Engineer: The binder covers a surface of Gem-associated protein 6 made mostly of strands, where charged side chains lie beside threonines and hydrophobic residues.

The target sequence is: MTDEESEDLHVIFKKDPEEWMQYVYKQVSITTDDERDHIGWVYTVDPVSETFVLVRFSGEKYKLELVFGHAVRTVTILNDSTETNKERLDRLFRYDTFNNLSQEELKKKQKLLKLWLCKNRIPVTVSGSNGELLTVSDALIIKPPYGPEDCCGTNEIILGRIQGLIKNMPPDHDQW

The starting antibody Fv is: VH: EVTLKESGPALVKPTQTLTLTCTFSGFSLNTIYTRAGWIRQPPGKALEWLANISDRDYKFYNPSLKNRLTISKDTSKNQVVLTMTNMDPVDTATYYCARRQGPHGYVWGQGTMVTVSS VL: DIQMTQSPSSLSASVGDRVTITCLASEDVEYRLAWYQQKPGKAPKLLIYAASNLDSGVPSRFSGSGSGTDYTLTISSLQPEDFATYYCQQSLGGKATFGGGTKVEIK

Backbone model:
């Protein structure tokens, strides 16, 4: 990445939030500064971290991919249909997909994890279309049910640290 | 309309260096997210990618041939140039110029036949 | 380096047949897969890009599907002009790797 490009944010994140939302539910190709292309269905565009959350489906399974806004050069819509995968995208993180936690339990777990990470001086924001994701320091996202394996990010050092913090979260939350 | 025209020698002797030029019309090589490059096809055989160059001058090479290949572009002439060293009769093939933009696949030139023989 | 295994290497079919060609990648290519048609003495022609997106002017009888490592080209009703060699090609990481090709011949 050249010095002249270090100040250039993609126009999507410099302007109206409604321009980011146009991509949700659609299949896009995002080209990044490292000359890579990222293709997937847009689950959400997080305006706080300036991040596209893409989903790639493989049968009943899926993979998340994060594309951070500072790295984005272009976003091209490949499939403009908002209905093709809308139901699959909407149910990715609903509590009934996990079957072992209620909606109240997931909300409580999210709050406790946010408090734990805050106590450890890690900035955390709530994101996602229904407030279901935790965004950590523009580095990763934590999805329901908020265990160590629910962290998605590309920085291995930060990922390992956050996973470790989750594993070591004390069970006696009252003493935090 | 985008066109691609390959030019270079039809006959090359073993050990010589091949230089192929692709001239583009109907778009600029500086167009954002353009990748231009070369693919070859020996007679009766499968396609083999050789090299790509991006609008930002990033270069990508087939790992099995990278010690023999150099790709460059001249944006003032709207040309992409491939140099392949130490030619051998097994390198006899049709050499295609091709380009893509963004997520799209390649648009190909008509190809140029290069024969390597004594 | 990503290896592309294309199957079958050849097939014989009649006009009107449904034809399926598969392409297996050694790693997840993340939808970055294209299909090309090549007739003898001609340059390849793009059919499908990004796994499932039809290029402009390509007949709707052609379709692409797949994800991860497994991708498929389908011709729903083979026409006389479809007898050709077909190639898949991945483009992950700025490189390009072609499958070995599938020759579709008239029965």
């Amino acid at each position: 990445m050249t010095d002249e490009e270090s100040e250039d944010l993609h126009v999507i994140f410099k302007k109206d939030p409604e321009e980011w939302m146009q991509y949700v539910y659609k299949q896009v190709s995002i080209t990044t500064d490292d000359e890579r292309d990222h293709i997937g269905w847009v689950y959400t565009v997080d305006p706080v971290s300036e991040t596209f959350v893409l989903v790639r489906f493989s049968g009943e399974k899926y993979k998340l991919e994060l594309v951070f806004g500072h790295a984005v050069r272009t976003v091209t819509i490949l499939n403009d249909s908002t209905e093709t995968n809308k139901e699959r995208l909407d149910r990715l993180f609903r509590y009934d997909t996990f079957n072992n936690l209620s909606q109240e339990e997931l909300k409580k777990k999210q709050k406790l994890l946010k408090l734990w990470l805050c106590k450890n001086r890690i900035p955390v924001t709530v994101s996602g279309s229904n407030g279901e994701l935790l965004t950590v320091s523009d580095a990763l996202i934590i999805k329901p049910p908020y265990g160590p394996e629910d962290c998605c990010g590309t920085n291995e050092i930060i990922l390992g640290r956050i996973q470790g913090l989750i594993k070591n979260m004390p069970p006696d939350h009252d003493q935090w | 309309e985008v066109t691609l025209k390959e030019s270079g020698p039809a006959l090359v002797k073993p050990t010589q260096t091949l230089t192929l030029t692709c001239t583009f019309s109907g778009f600029s090589l500086n167009t954002i997210y353009t990748r231009a490059g070369w693919i070859r096809q020996p007679p009766g055989k499968a396609l083999e990618w050789l090299a790509n160059i991006s609008d930002r001058d990033y270069k990508f090479y087939n790992p099995s041939l990278k010690n023999r290949l150099t790709i460059s572009k001249d944006t003032s002439k709207n040309q992409v140039v491939l140099t392949m060293t130490n030619m051998d009769p097994v390198d006899t093939a049709t050499y295609y110029c091709a380009r893509r933009q963004g997520p799209h696949g390649y648009v190909w030139g008509q190809g140029t036949m290069v024969t390597v023989s004594s | 380096d990503i290896q592309m295994t294309q199957s079958p290497s050849s097939l014989s079919a009649s006009v009107g047949d449904r034809v399926t060609i598969t392409c297996l990648a050694s790693e997840d290519v993340e939808y970055r897969l294209a299909w090309y048609q090549q007739k003898p003495g001609k340059a390849p022609k793009l059919l499908i890009y990004a796994a499932s997106n039809l290029d402009s002017g390509v007949p709707s009888r052609f379709s692409g599907s797949g994800s991860g490592t497994d991708y498929t080209l389908t011709i729903s009703s083979l026409q006389p002009e479809d007898f050709a060699t077909y190639y898949c090609q991945q483009s992950l990481g700025g490189k390009a790797t072609f499958g070995g090709g599938t020759k579709v011949e008239i029965k």

Analyst: The structures and binding changes here are computed predictions, not experimental observations. HC and LC mark the binder's heavy and light chains, and each chain is numbered sequentially. Every trial is compared with the reference, the best design so far.

Engineer: The first trial is LC R32N. The arginine lies against target D37 and I39, forming a salt bridge with D37. Would you expect this mutation to loosen the binder's hold?

Analyst: No, the predicted hold is far tighter, and this becomes the reference. The asparagine hydrogen-bonds to the backbone of target D37, while HC R35 picks up a salt bridge to D37 and HC S54 bonds to target E35. The shorter residue may let both chains settle better around these acids.

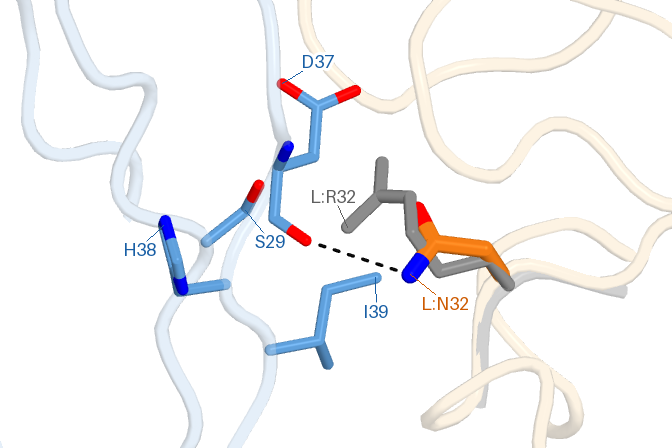
LC R32N is shown with the old side chain gray, the new one orange, and target S29, D37, H38 and I39 blue. The close-ups each come from a single predicted structure, whose polar contacts are dashed; only those that persist from model to model count as bonds in the text.

Engineer: HC D55E lengthens an aspartate that pairs with target R73 and sits near target E35. Does this variant bind less or more avidly than the reference?

Analyst: About equally avidly, by prediction, so the aspartate stays. Glutamate keeps both the salt bridge and the like-charged neighbor, which suggests length matters little.

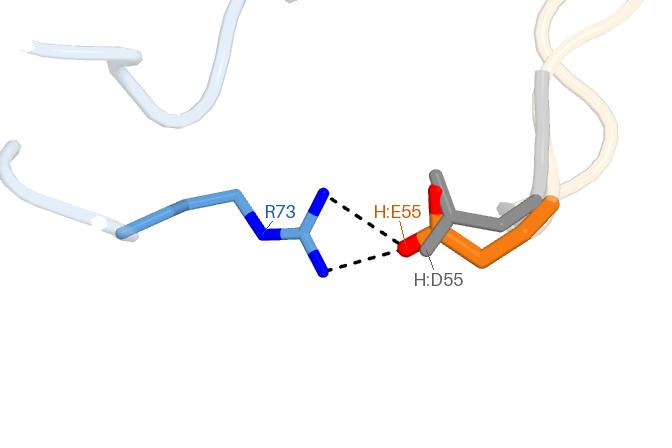
HC D55E is shown with target R73.

Engineer: HC R56D reverses a charge. The arginine bonds to the backbone and side chain of target D33 and rests against target R73. Does the mutation weaken or strengthen the association?

Analyst: It weakens the modelled association and is dropped. Aspartate pairs with target R73, but gives up D33 and brings negative charge near target E35. Those costs probably outweigh the new salt bridge.

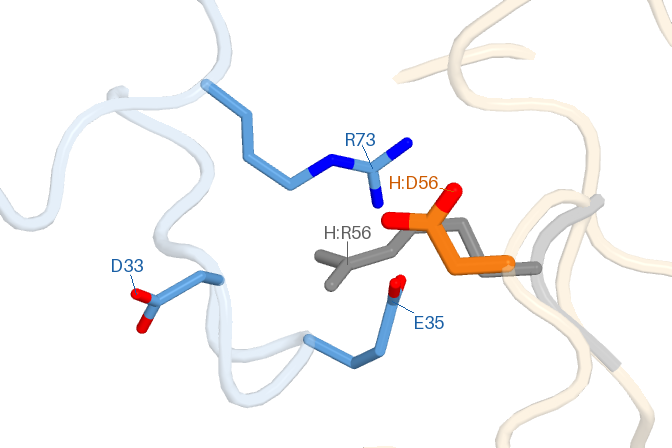
HC R56D is shown with target D33, E35 and R73.

Engineer: HC F60L replaces a ring that leans on target E35. Is this variant a stronger binder?

Analyst: No, it is predicted to bind about as well, so the reference stands. Leucine makes no lasting contact with the target, suggesting that the ring's packing contributes little.

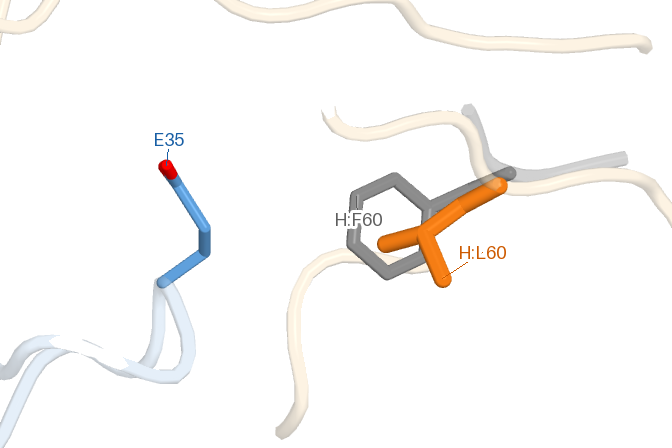
HC F60L is shown with target E35.

Engineer: HC P103F changes the proline in the third heavy-chain loop, which nestles against target S29, T76 and L78. Would you expect a looser hold?

Analyst: Yes, the predicted hold is far looser, and proline stays. The variant has no reliable modelled placement, so its contacts are unknown. Phenylalanine may be too bulky, or the loop may need proline's rigidity.

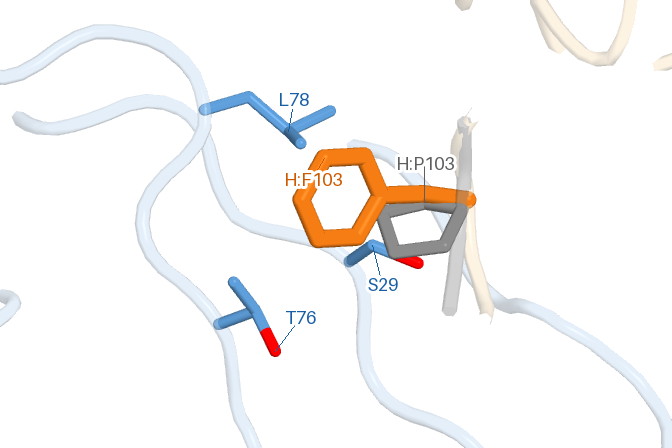
HC P103F is shown with target S29, T76 and L78.

Engineer: LC L92G removes a side chain that rests on target R36. Can you tell me whether it binds less or more avidly?

Analyst: About equally avidly in the model, so leucine remains. Glycine only grazes target D37, but the backbone of LC G93 bonds to that residue and LC E30 pairs with target R56, perhaps offsetting the lost packing.

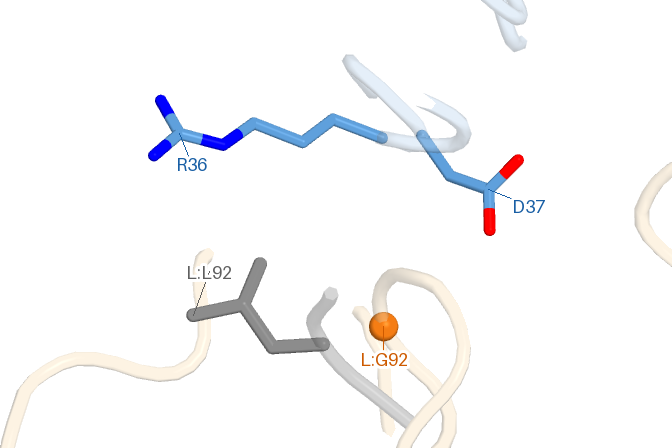
LC L92G is shown with target R36 and D37.

Engineer: LC A50R replaces an alanine that just brushes target Q27, I39 and L78. Does that weaken or strengthen the association?

Analyst: It greatly weakens the predicted association, so alanine is kept. No dependable bound arrangement emerges. A long, charged side chain plausibly fits poorly beside those hydrophobic residues.

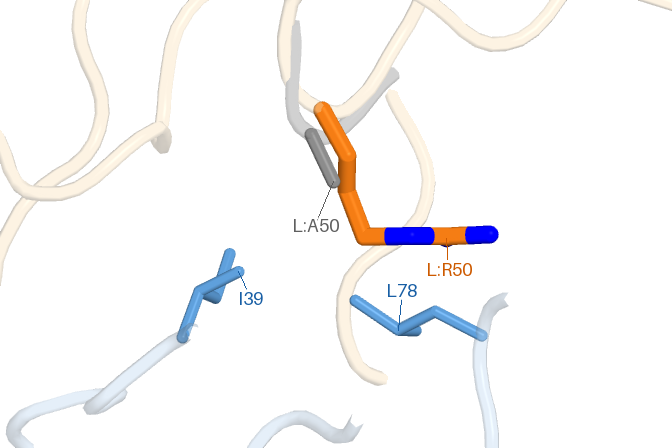
LC A50R is shown with target I39 and L78.

Engineer: HC R35Y comes together with HC P103L. The arginine pairs with target E35 and D37 and bonds to the E35 backbone, while the proline meets target S29, T76 and L78. Is this a stronger binder?

Analyst: No, it is predicted to be far weaker, and neither mutation is kept. The binder cannot be placed with confidence. Losing the salt bridges could hurt, and the earlier phenylalanine result makes the proline's loss suspect too, but the two effects cannot be separated.

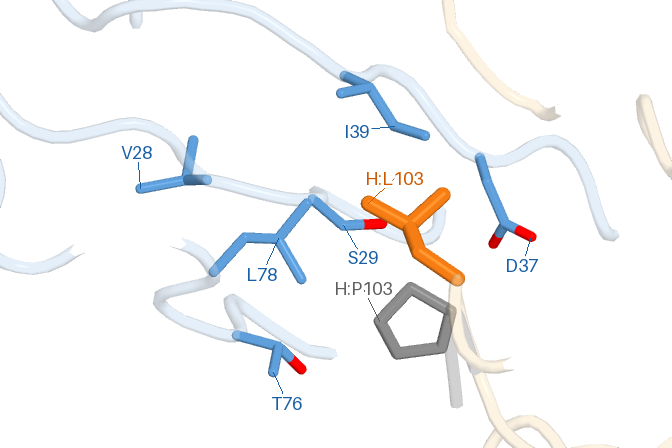
HC P103L, with the variant laid onto the earlier design's pose, is shown with target V28, S29, D37, I39, T76 and L78.

Engineer: HC Y58N replaces a tyrosine lying against target E35. Would you expect it to loosen the hold?

Analyst: No, the computed hold is about the same, and tyrosine stays. Asparagine still touches target E35 and adds a hydrogen bond to it. That bond may do little more than replace one to water.

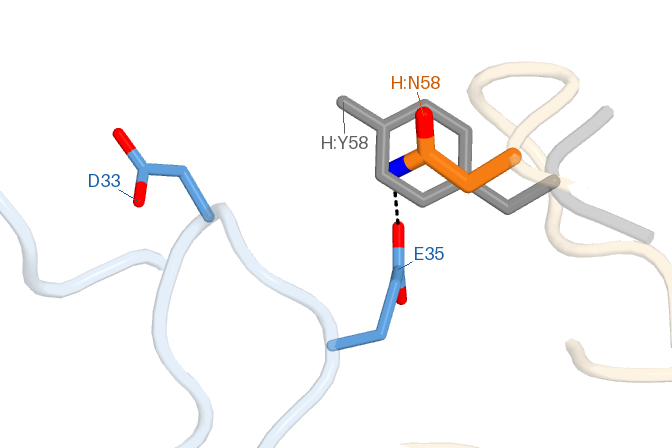
HC Y58N is shown with target D33 and E35.

Engineer: LC Y31L changes a tyrosine in the first light-chain loop that contacts target I39 and R56 and bonds to the backbone of target F57. Does the variant bind less or more avidly?

Analyst: More avidly, by prediction, and it becomes the reference, carrying LC R32N along. Leucine keeps the packing against target I39 and R56, although both this position and LC S67 lose their bonds to target F57. A compact hydrophobic group may fit better, but the contacts alone do not explain the gain.

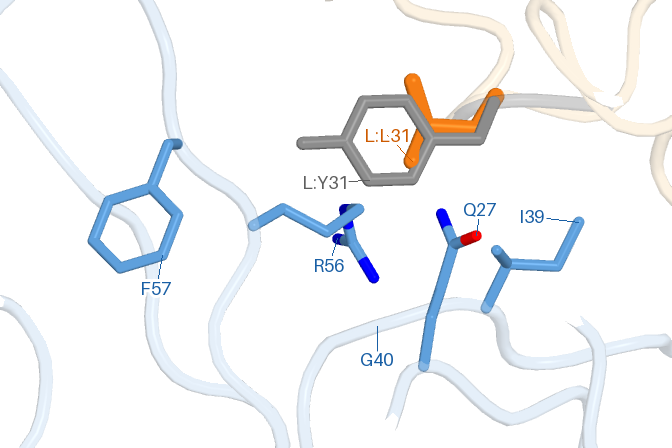
LC Y31L is shown with target Q27, I39, G40, R56 and F57.

Engineer: LC N53Y is paired with LC L92G. In this reference the asparagine skims target Q27 and L78, and the leucine only just reaches target R36. Does the pair weaken or strengthen the association?

Analyst: It does neither in the model, so both are set aside. Tyrosine bonds to target Q27 and lies against Q27, L78 and N79, while glycine brushes target D37. Salt bridges also shift, with HC R100 losing target D37, so gains and losses may cancel.

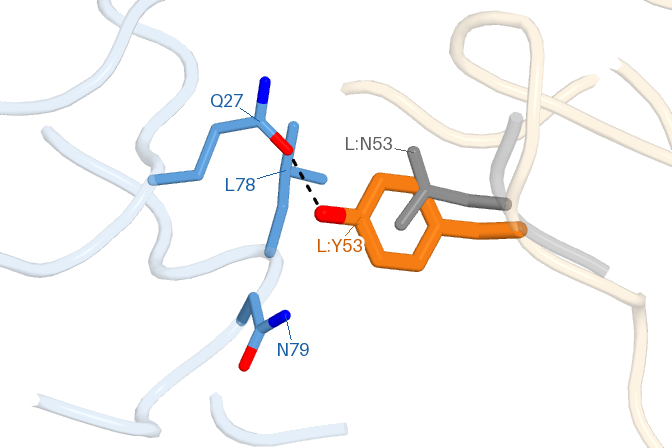
LC N53Y is shown with target Q27, L78 and N79.

Engineer: HC Y33H comes with HC S54T. The tyrosine rests on target T31 and T74, and the serine hydrogen-bonds to target E35. Is this variant a stronger binder?

Analyst: No, it is expected to bind about as well, leaving the reference unchanged. Histidine keeps the packing and bonds to target R73 and T74. Threonine touches target E35 without a hydrogen bond, and HC R35 loses its salt bridge there, possibly offsetting the new bonds.

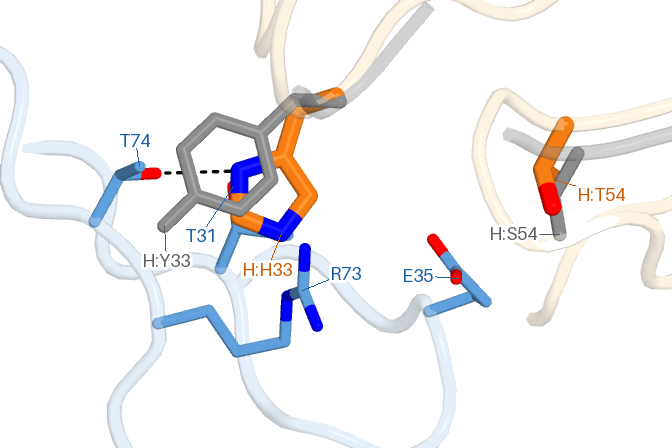
HC Y33H and HC S54T are shown with target T31, E35, R73 and T74.

Engineer: HC D55W puts a large ring in place of the aspartate paired with target R73. Would you expect the hold to loosen?

Analyst: Yes, it loosens in the prediction, so aspartate stays. Tryptophan forfeits the salt bridge and scarcely reaches target E35, while neighboring HC R56 loses contacts with target D33 and R73. Since glutamate is tolerated, negative charge probably matters here, though bulk may also hurt.

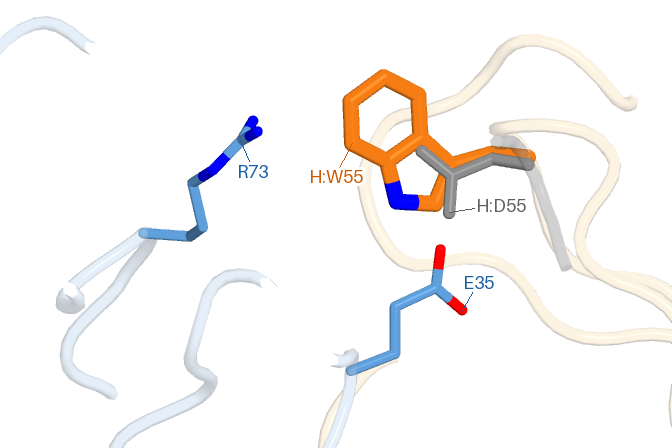
HC D55W is shown with target E35 and R73.

Engineer: HC Y33S is combined with LC N53S. The tyrosine sits against target T31 and T74, and the asparagine lightly touches target Q27 and L78. Does this variant bind less or more avidly?

Analyst: More avidly, as computed, and both mutations enter the reference. HC S33 keeps contact with target T31 and bonds to target T74, while HC I32 now meets target R73 and T74. LC S53 only grazes target L78. A smaller residue may let the first heavy-chain loop sit closer, but neither mutation is tested alone, so neither can take the credit.

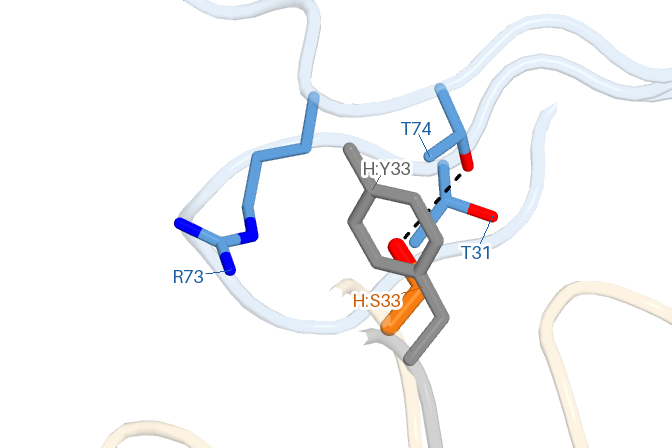
HC Y33S is shown with target T31, R73 and T74.

Engineer: HC Y58K puts a positive charge where tyrosine leans on target E35. Does it weaken or strengthen the association?

Analyst: Neither, by prediction, so tyrosine remains. Lysine lies against target E35 without forming a salt bridge, and HC R35 loses its own bridge to that residue. Taken with the asparagine result, this suggests a tolerant position.

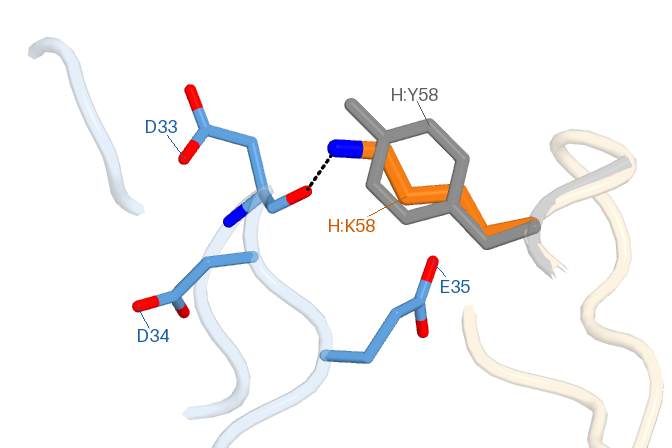
HC Y58K is shown with target D33, D34 and E35.

Engineer: LC G94N adds a side chain where glycine hardly contacts target E35. Is this a stronger binder?

Analyst: No, its predicted binding is about the same, and glycine stays. Asparagine rests against target E35 and bonds to its backbone, but HC R35 loses its salt bridge there and HC S54 its packing. The chains may simply be trading contacts with one residue.

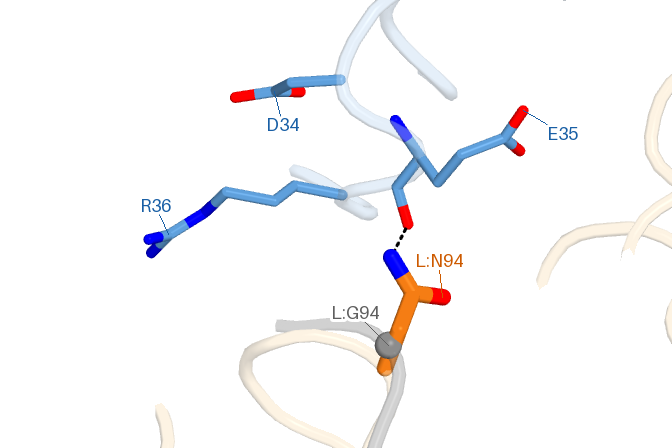
LC G94N is shown with target D34, E35 and R36.

Engineer: Which design comes out best overall?

Analyst: The one carrying HC Y33S with LC Y31L, R32N and N53S. It is predicted to bind far better than the start, with a confidently modelled interface.

Its sequence is: VH: EVTLKESGPALVKPTQTLTLTCTFSGFSLNTISTRAGWIRQPPGKALEWLANISDRDYKFYNPSLKNRLTISKDTSKNQVVLTMTNMDPVDTATYYCARRQGPHGYVWGQGTMVTVSS VL: DIQMTQSPSSLSASVGDRVTITCLASEDVELNLAWYQQKPGKAPKLLIYAASSLDSGVPSRFSGSGSGTDYTLTISSLQPEDFATYYCQQSLGGKATFGGGTKVEIK

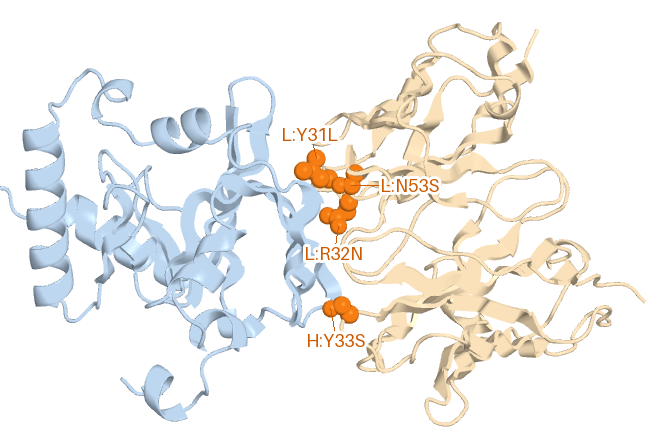
The whole final complex is shown with the target pale blue, the binder pale orange, and side chains that differ from the start as orange spheres.

Engineer: What does this target want from a binder?

Analyst: The predictions favor matched charges, with HC R35 facing target E35 and D37, HC R100 facing target D37, and an acid at HC 55 facing target R73. They also favor arginine over aspartate at HC 56, beside target D33, and proline at HC 103, against target S29 and T76.

Elsewhere they favor compact side chains: leucine at LC 31 against target I39 and R56, asparagine at LC 32 for the backbone of target D37, and serines at HC 33 and LC 53, supported only as a pair. HC 58, HC 60, LC 92 and LC 94 tolerate the mutations tried, and an extra hydrogen bond does not by itself ensure better predicted binding. The changes to avoid are a bulky replacement for HC P103, arginine at LC 50, an acid at HC 56, and a large neutral ring in place of the acid at HC 55.